# Fitting a helical minibinder to an alpha/beta hydrolase

How can a small protein cover a patch of oily, aromatic side chains while also satisfying the acidic groups and exposed backbone around it? This site on an alpha/beta hydrolase from Micrococcales, built mostly of loops, poses that problem to a 67-residue minibinder. Every structure and outcome here is a computed prediction, not a laboratory measurement.

Target sequence: MTETRCPSLLFLHGAGGLDEDQALARTLADSVGAHLVMPRLPDTDMTVEGWAAPIRTALAGLDAQDHVVGHSFGASILVTVLAESTWPVSRAALLGMPNWSPEGWDVEDYVPARTPPAVSLELHHCADDSVVLLSHLALNGAELPGASLRTHDTGGHQFDGPAHALLL

Starting binder: LSAVLRDIFYTRIAYQKVVRLIALLAAGDASGRTRARWERALAQDRPLLASYTADLEREIERERRRQ

Backbone model:
Amino acid sequence: MTETRCPSLLFLHGAGGLDEDQALARTLADSVGAHLVMPRLPDTDMTVEGWAAPIRTALAGLDAQDHVVGHSFGASILVTVLAESTWPVSRAALLGMPNWSPEGWDVEDYVPARTPPAVSLELHHCADDSVVLLSHLALNGAELPGASLRTHDTGGHQFDGPAHALLL
Amino acid sequence: LSAVLRDIFYTRIAYQKVVRLIALLAAGDASGRTRARWERALAQDRPLLASYTADLEREIERERRRQ
């Protein structure tokens, strides 16, 4: 009656990122000895609900031993979904996440709910990210005061280097 | 095709923000501190828009060659 104890790592890619984010996702999963789960999110439907629906399905299949990582736009919708209810997972990492307030990228539809998620959040950003500038980390941190924030000197938007250790 | 759709998405977002900043500055209502903040944002966002536009053009050409 011993159940498998190999955790899963759910990776939620960014816009158009299913292929581009593969190396990042595999590096993260390997770093924690987890089985990678990386659903295809809809590049042709960039609505909150279009991305949220598959994310809800994926989260419901996890438990407290599992890892959850959102990258870029995937991180933004993950935060929105995590705030909707309680979830089985205990924590989530948010990598290179855009801020959607007027001070950030200024798209009202993507601004997460004011109620913070119950899930413990860790926000990571590389200082040399040329896609989502580092200033977005501080903006997100102000909106998520319970989250831990981590800056990495280099790695870009794909966390080349930091990905080996950032979940440890 | 997903890379083209990604770059369209980010180009549209950056474009809309640049247009809003230009409109805010043109209105002339803001204090010196607020105006300076908007001018810094525009100076930051214009190169990003240019970069996303260049990426989009490259991805469109790559997609055209695949067909």

The binder's first helix sets Phe9 and Ile13 against the target's aromatic patch and extends Arg6 and Arg20 toward acidic residues on either side. Its second helix lies along target Val131 and Leu133. Each step makes substitutions in the reference, the best design so far, and is compared with it.

## The aromatic patch and its surroundings

Suppose Leu5Met + Phe9Leu is introduced into the binder. What happens to binding? It is predicted to weaken greatly, and the variant cannot be placed reliably on the target. In the reference, binder Leu5 rests on target Asp43 and Thr44, while Phe9 nestles among target Ala15, Met46, Phe73, Trp100 and Tyr110. Leucine may fill that space less well than a flat ring, though the methionine could share the blame.

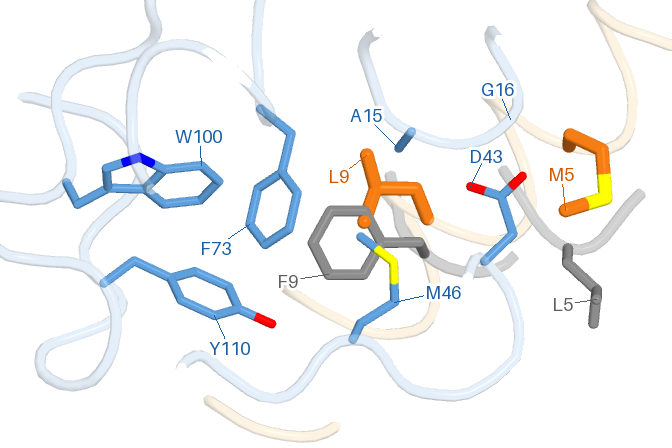
Phe9Leu + Leu5Met near target Asp43, Phe73 and Trp100, with old side chains gray, new ones orange and target residues blue. These views use one predicted model apiece and draw its polar contacts as dashes; some don't hold up in repeat predictions, and the text doesn't count them.

Is Leu5Ile + Arg6Asn + Ile13Met + Lys17Tyr expected to increase affinity? No; a large decrease is expected, with no dependable bound structure. Binder Arg6 normally forms a salt bridge with target Glu20, which neutral asparagine cannot do. Also at risk are Ile13's fit against target Trp100, Trp105 and Val107, and Lys17's hydrogen bond to the target backbone at Gly104.

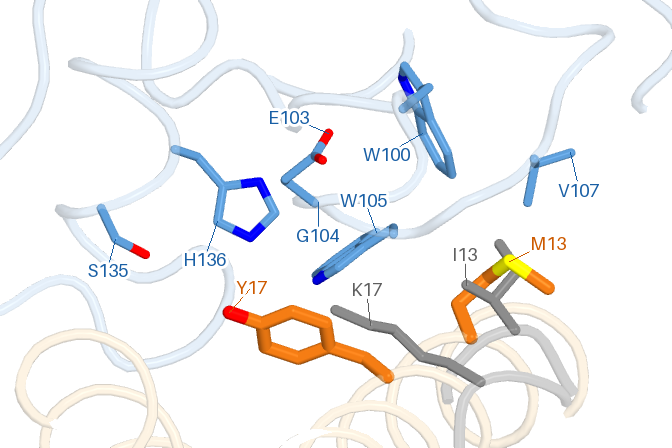
Lys17Tyr + Ile13Met beside target Trp100, Gly104, Trp105 and Val107.

Is the Arg6Lys + Phe9Met + Gln44Asn + Tyr52Leu variant a weaker or stronger partner? Much weaker, the prediction says, and its position is uncertain. Lysine keeps the charge at binder position 6, but Phe9 loses its ring and Gln44, which touches target Leu133, is shortened. Leucine also lacks a hydroxyl to reproduce Tyr52's hydrogen bond to the backbone of target Val131.

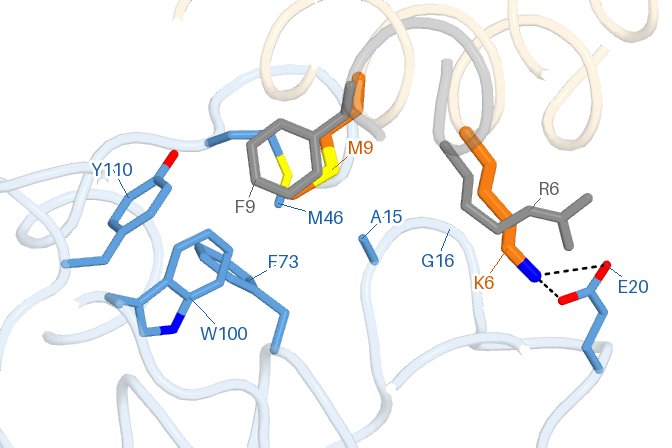
Phe9Met + Arg6Lys with target Glu20, Met46, Phe73 and Trp100.

What happens to binding with Tyr10Arg + Ile13Met + Arg20Lys + Tyr52Arg? Predicted binding falls sharply, and no convincing complex emerges. Binder Tyr10 and Ile13 both lean on target Trp105 in the reference. Trading tyrosines for arginines may put charge where it is costly to shield from water, but no single cause is isolated.

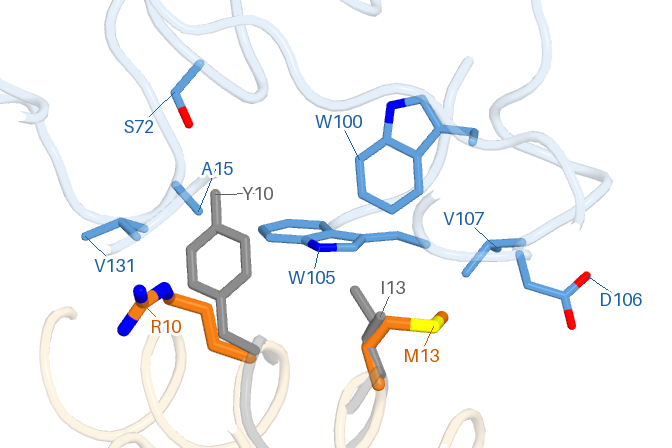
Ile13Met + Tyr10Arg, overlaid on the reference pose, near target Trp100, Trp105 and Val107.

## The loop around target Asp106

Would you call Tyr10Met + Arg20Ser beneficial, detrimental or neutral? Strongly detrimental, by prediction, with the binding arrangement unresolved. Binder Arg20 lies against target Asp106, pairs with its charge and hydrogen bonds to its backbone. Serine is uncharged and probably too short for that job, while methionine removes the ring that meets target Trp105.

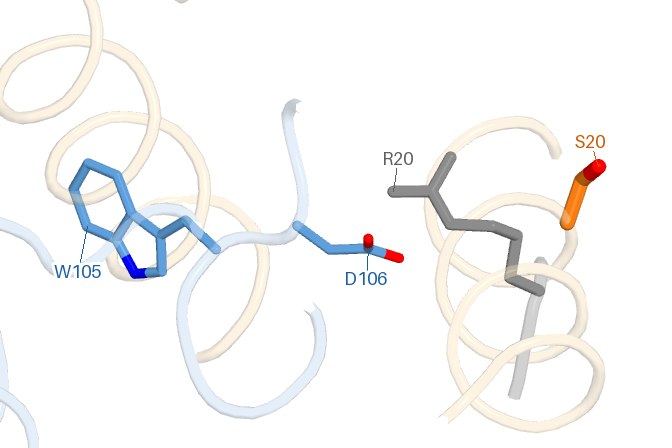
Arg20Ser, overlaid on the reference pose, beside target Trp105 and Asp106.

In which direction does Leu5Met + Lys17Arg + Arg20Met + Leu48Met shift affinity? Downward; computed affinity drops steeply, and the new contacts cannot be trusted. Methionine cannot keep binder Arg20's salt bridge to target Asp106. The leucines facing target Thr44 and Leu133 also become more flexible chains, which may cost more to hold still.

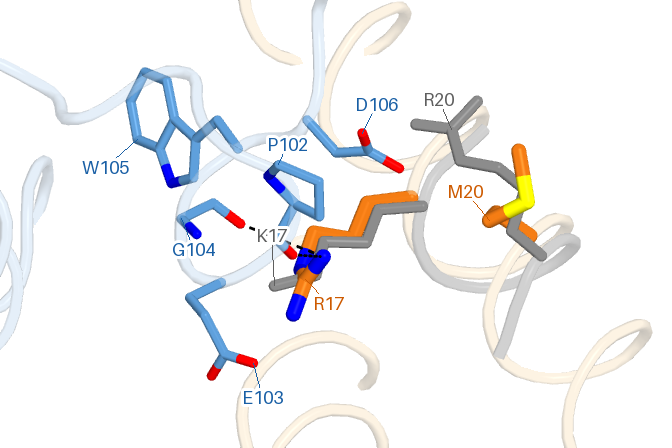
Lys17Arg + Arg20Met along the target loop from Pro102 to Asp106.

Suppose the binder carries Lys17Phe + Arg37Gln. How does binding respond? It is expected to weaken greatly, with no settled placement. Binder Lys17 loses the amine that can bond to target Gly104, and Arg37 loses the charge that pairs with target Glu103. Removing positive charge plausibly suits this acidic loop poorly.

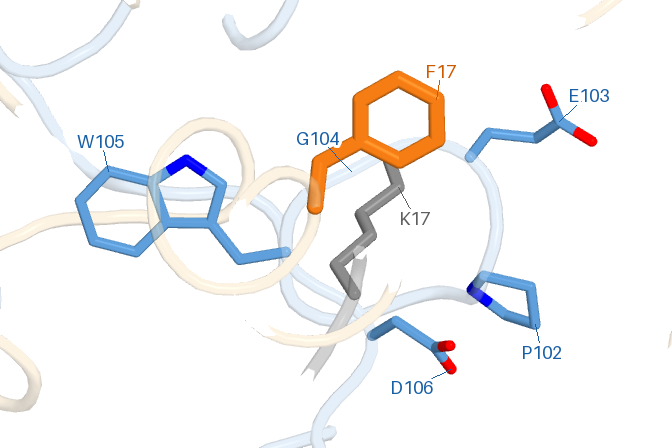
Lys17Phe, overlaid on the reference pose, near target Glu103, Gly104 and Trp105.

## Along the face of the first helix

Should Phe9Tyr + Leu48Glu raise affinity? No; a large loss is expected, and the modelled complex is unreliable. Both substitutions bring polar atoms to oily contacts: a hydroxyl where binder Phe9 meets the aromatic patch, and a carboxylate where Leu48 meets target Leu133. Either could be hard to bury.

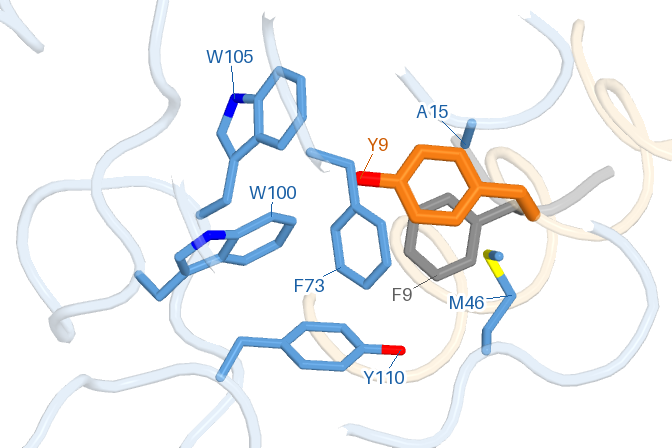
Phe9Tyr among target Met46, Phe73, Trp100 and Tyr110.

Does Arg6Asn + Ile13Trp make a stronger or weaker partner? A far weaker one, as modelled, though here the contacts can be read. Binder Asn6 bonds to the backbone of target Ala15, but the Glu20 salt bridge is gone. Trp13 leaves target Val107 and reaches Met46, Phe73 and Tyr110, while binder Phe9 loses touch with Tyr110. The larger ring appears to compete with its neighbor, so new contacts need not mean a better fit.

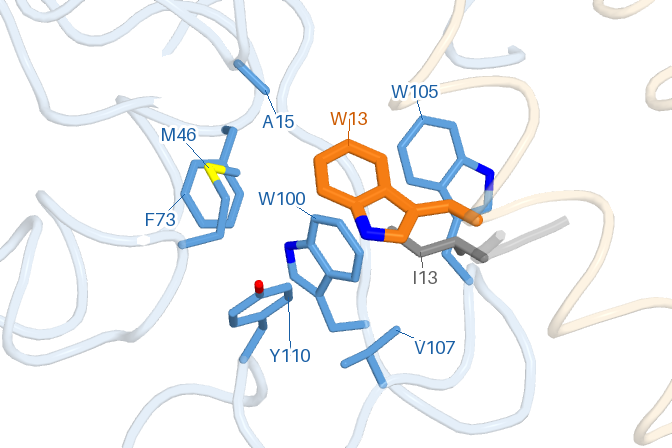
Ile13Trp with target Met46, Phe73, Trp100, Trp105 and Tyr110.

What becomes of binding with Ser2Leu + Leu5Ala + Tyr10Gln + Lys17His? It goes far down in the prediction, leaving no clear docking geometry. Binder Ser2, next to target Gly16, gains bulk, while positions 5 and 10 lose nonpolar surface. Histidine may also fall short of lysine's reach to target Gly104.

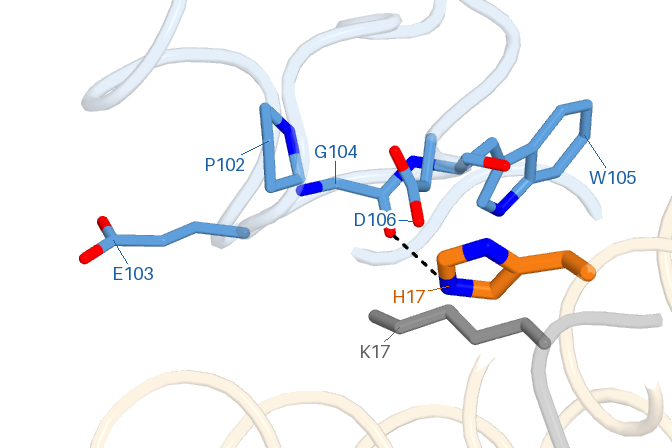
Lys17His beside target Gly104, Trp105 and Asp106.

Is Phe9Trp + Arg20His helpful, harmful or neutral? It is predicted to be very harmful. Binder Trp9 keeps phenylalanine's neighbors and adds a hydrogen bond to target Tyr110. His20 hydrogen bonds to target Asp106 but gives up arginine's salt bridge, packing and backbone bond. That loss is a plausible cause, although tryptophan's bulk may contribute.

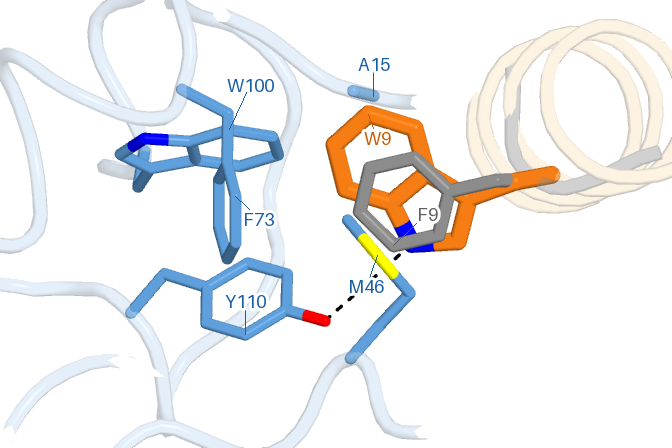
Phe9Trp among target Ala15, Met46, Phe73, Trp100 and Tyr110.

Which way does Lys17Trp + Arg37Lys move affinity? Predicted affinity falls a long way, and the binder's orientation is in doubt. Binder position 37 stays positive, so suspicion falls on the rigid ring replacing Lys17 beside target Gly104 and Trp105. Still, Lys37 might not reach target Glu103 as arginine does.

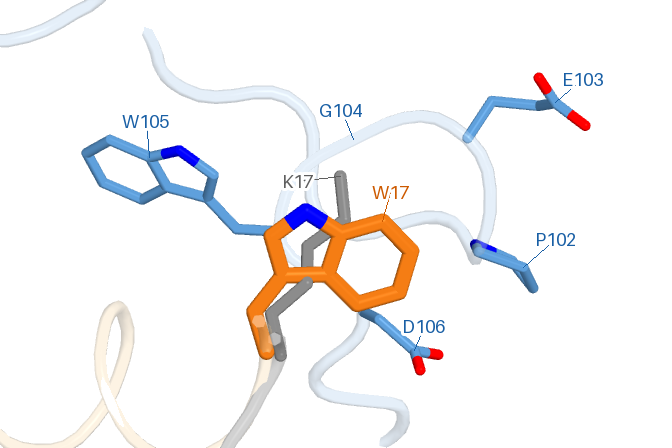
Lys17Trp next to the target loop from Pro102 to Asp106.

Imagine introducing Phe9Tyr + Lys17Glu + Gln44Pro + Leu48Glu. What follows? Modelled binding weakens severely, without a credible complex. To the earlier unfavorable pair at binder positions 9 and 48, this step adds a negative charge beside the target's acidic loop and a proline that could distort the second helix.

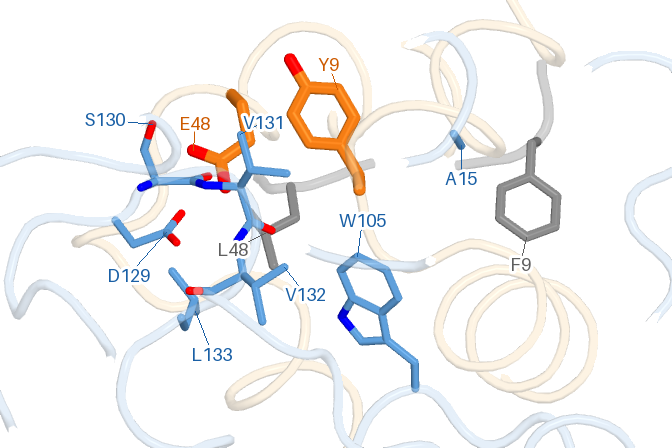
Phe9Tyr + Leu48Glu, overlaid on the reference pose, with target Ala15, Trp105, Val131 and Leu133.

## The binder's amino end and second helix

Is Leu5Gln + Arg6Tyr expected to increase affinity? No; a steep decrease is expected, with no trustworthy placement. Tyrosine cannot replace binder Arg6's charge pairing with target Glu20, and glutamine makes the contact with target Asp43 and Thr44 more polar. The starting design remains the reference, with no substitution kept so far.

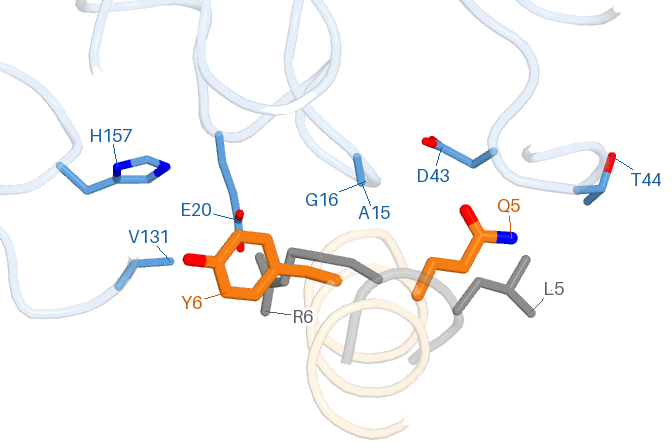
Arg6Tyr + Leu5Gln near target Ala15, Glu20, Asp43 and Thr44.

Is the Ser2Gly + Val19Gln variant a weaker or stronger partner? Stronger, according to the prediction, and it becomes the reference. Binder Gly2 only grazes target Gly16, where serine sits against it, and position 19 has no lasting target contact in either form. Elsewhere, binder Lys17 gains packing against target Asp106. The helix may settle differently, but the contacts do not clearly explain the gain.

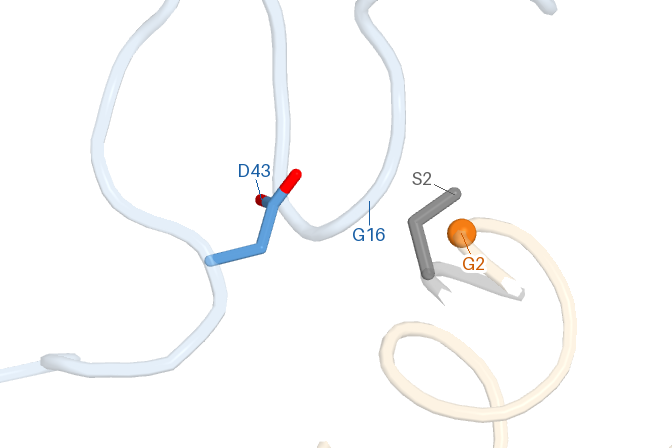
Ser2Gly near target Gly16 and Asp43.

What happens to binding when this reference receives Gly2Asn + Leu5Asn? It is predicted to go down, so neither substitution is kept. Binder Asn2 restores contact with target Gly16, while Asn5, like Leu5 in this reference, merely brushes target Asp43 and Thr44. No lost contact accounts for the decline; asparagine may simply suit position 5 less well than helix-friendly leucine.

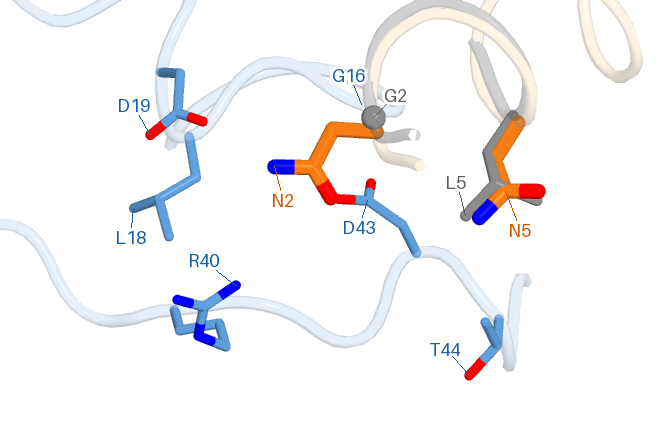
Gly2Asn + Leu5Asn with target Gly16, Asp43 and Thr44.

How would you class Leu5Tyr + Asp45Thr + Pro47Arg + Tyr52Phe: beneficial, detrimental or neutral? Beneficial, by prediction, and all are carried forward. Binder Tyr5 rests against target Asp43 and Thr44, which leucine only skims. Phe52 stays against target Val131 without the hydrogen bond, and binder Lys17 gains a bond to the backbone of target Pro102. Binder positions 45 and 47 make no persistent target contact, though removing proline could steady the helix and a more positive charge could suit this acidic site. The credit belongs to the group.

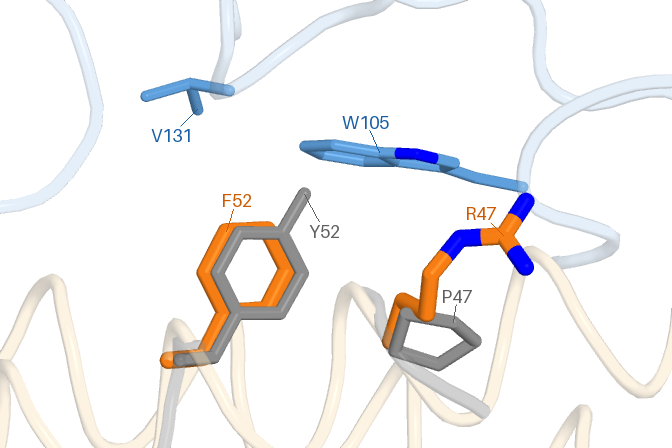
Tyr52Phe + Pro47Arg, shown with target Trp105 and Val131.

## The interface as a whole

The best design carries Ser2Gly + Leu5Tyr + Val19Gln + Asp45Thr + Pro47Arg + Tyr52Phe. It is predicted to be far better than the start, and its interface is modelled with confidence.

Final binder: LGAVYRDIFYTRIAYQKVQRLIALLAAGDASGRTRARWERALAQTRRLLASFTADLEREIERERRRQ

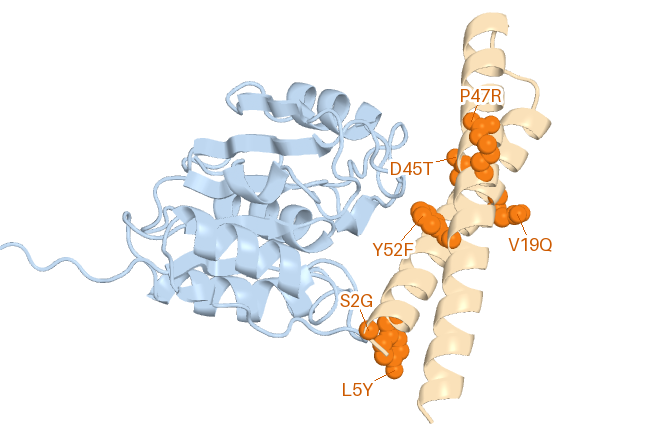
The final complex, with the target pale blue, the binder pale orange and side chains that differ from the start as orange spheres.

What, then, does this target want? The predictions favor a nonpolar center of the right size: binder Phe9 among target Met46, Phe73, Trp100 and Tyr110, Ile13 against target Trp100, Trp105 and Val107, and Tyr10 on target Trp105 and Val131. Around it they favor long, positive side chains, with Arg6 paired to target Glu20, Arg20 to target Asp106, and Lys17 bonding to the target backbone at Pro102 and Gly104.

At the edges, the favored design has glycine at binder position 2, aromatic rings at 5 and 52, and Gln44 and Leu48 against target Leu133. The hydrogen bond from position 52 appears dispensable, and binder Arg37's salt bridge is not among the final contacts.

The predictions argue against resizing the central side chains, adding polar groups to oily contacts, or removing the positive charges at binder positions 6, 17 and 20. Every variant that alters position 6, 9, 10, 13, 17 or 20 fares far worse. Because those substitutions always come with others, the evidence supports preserving that face as a whole more firmly than it supports any one residue.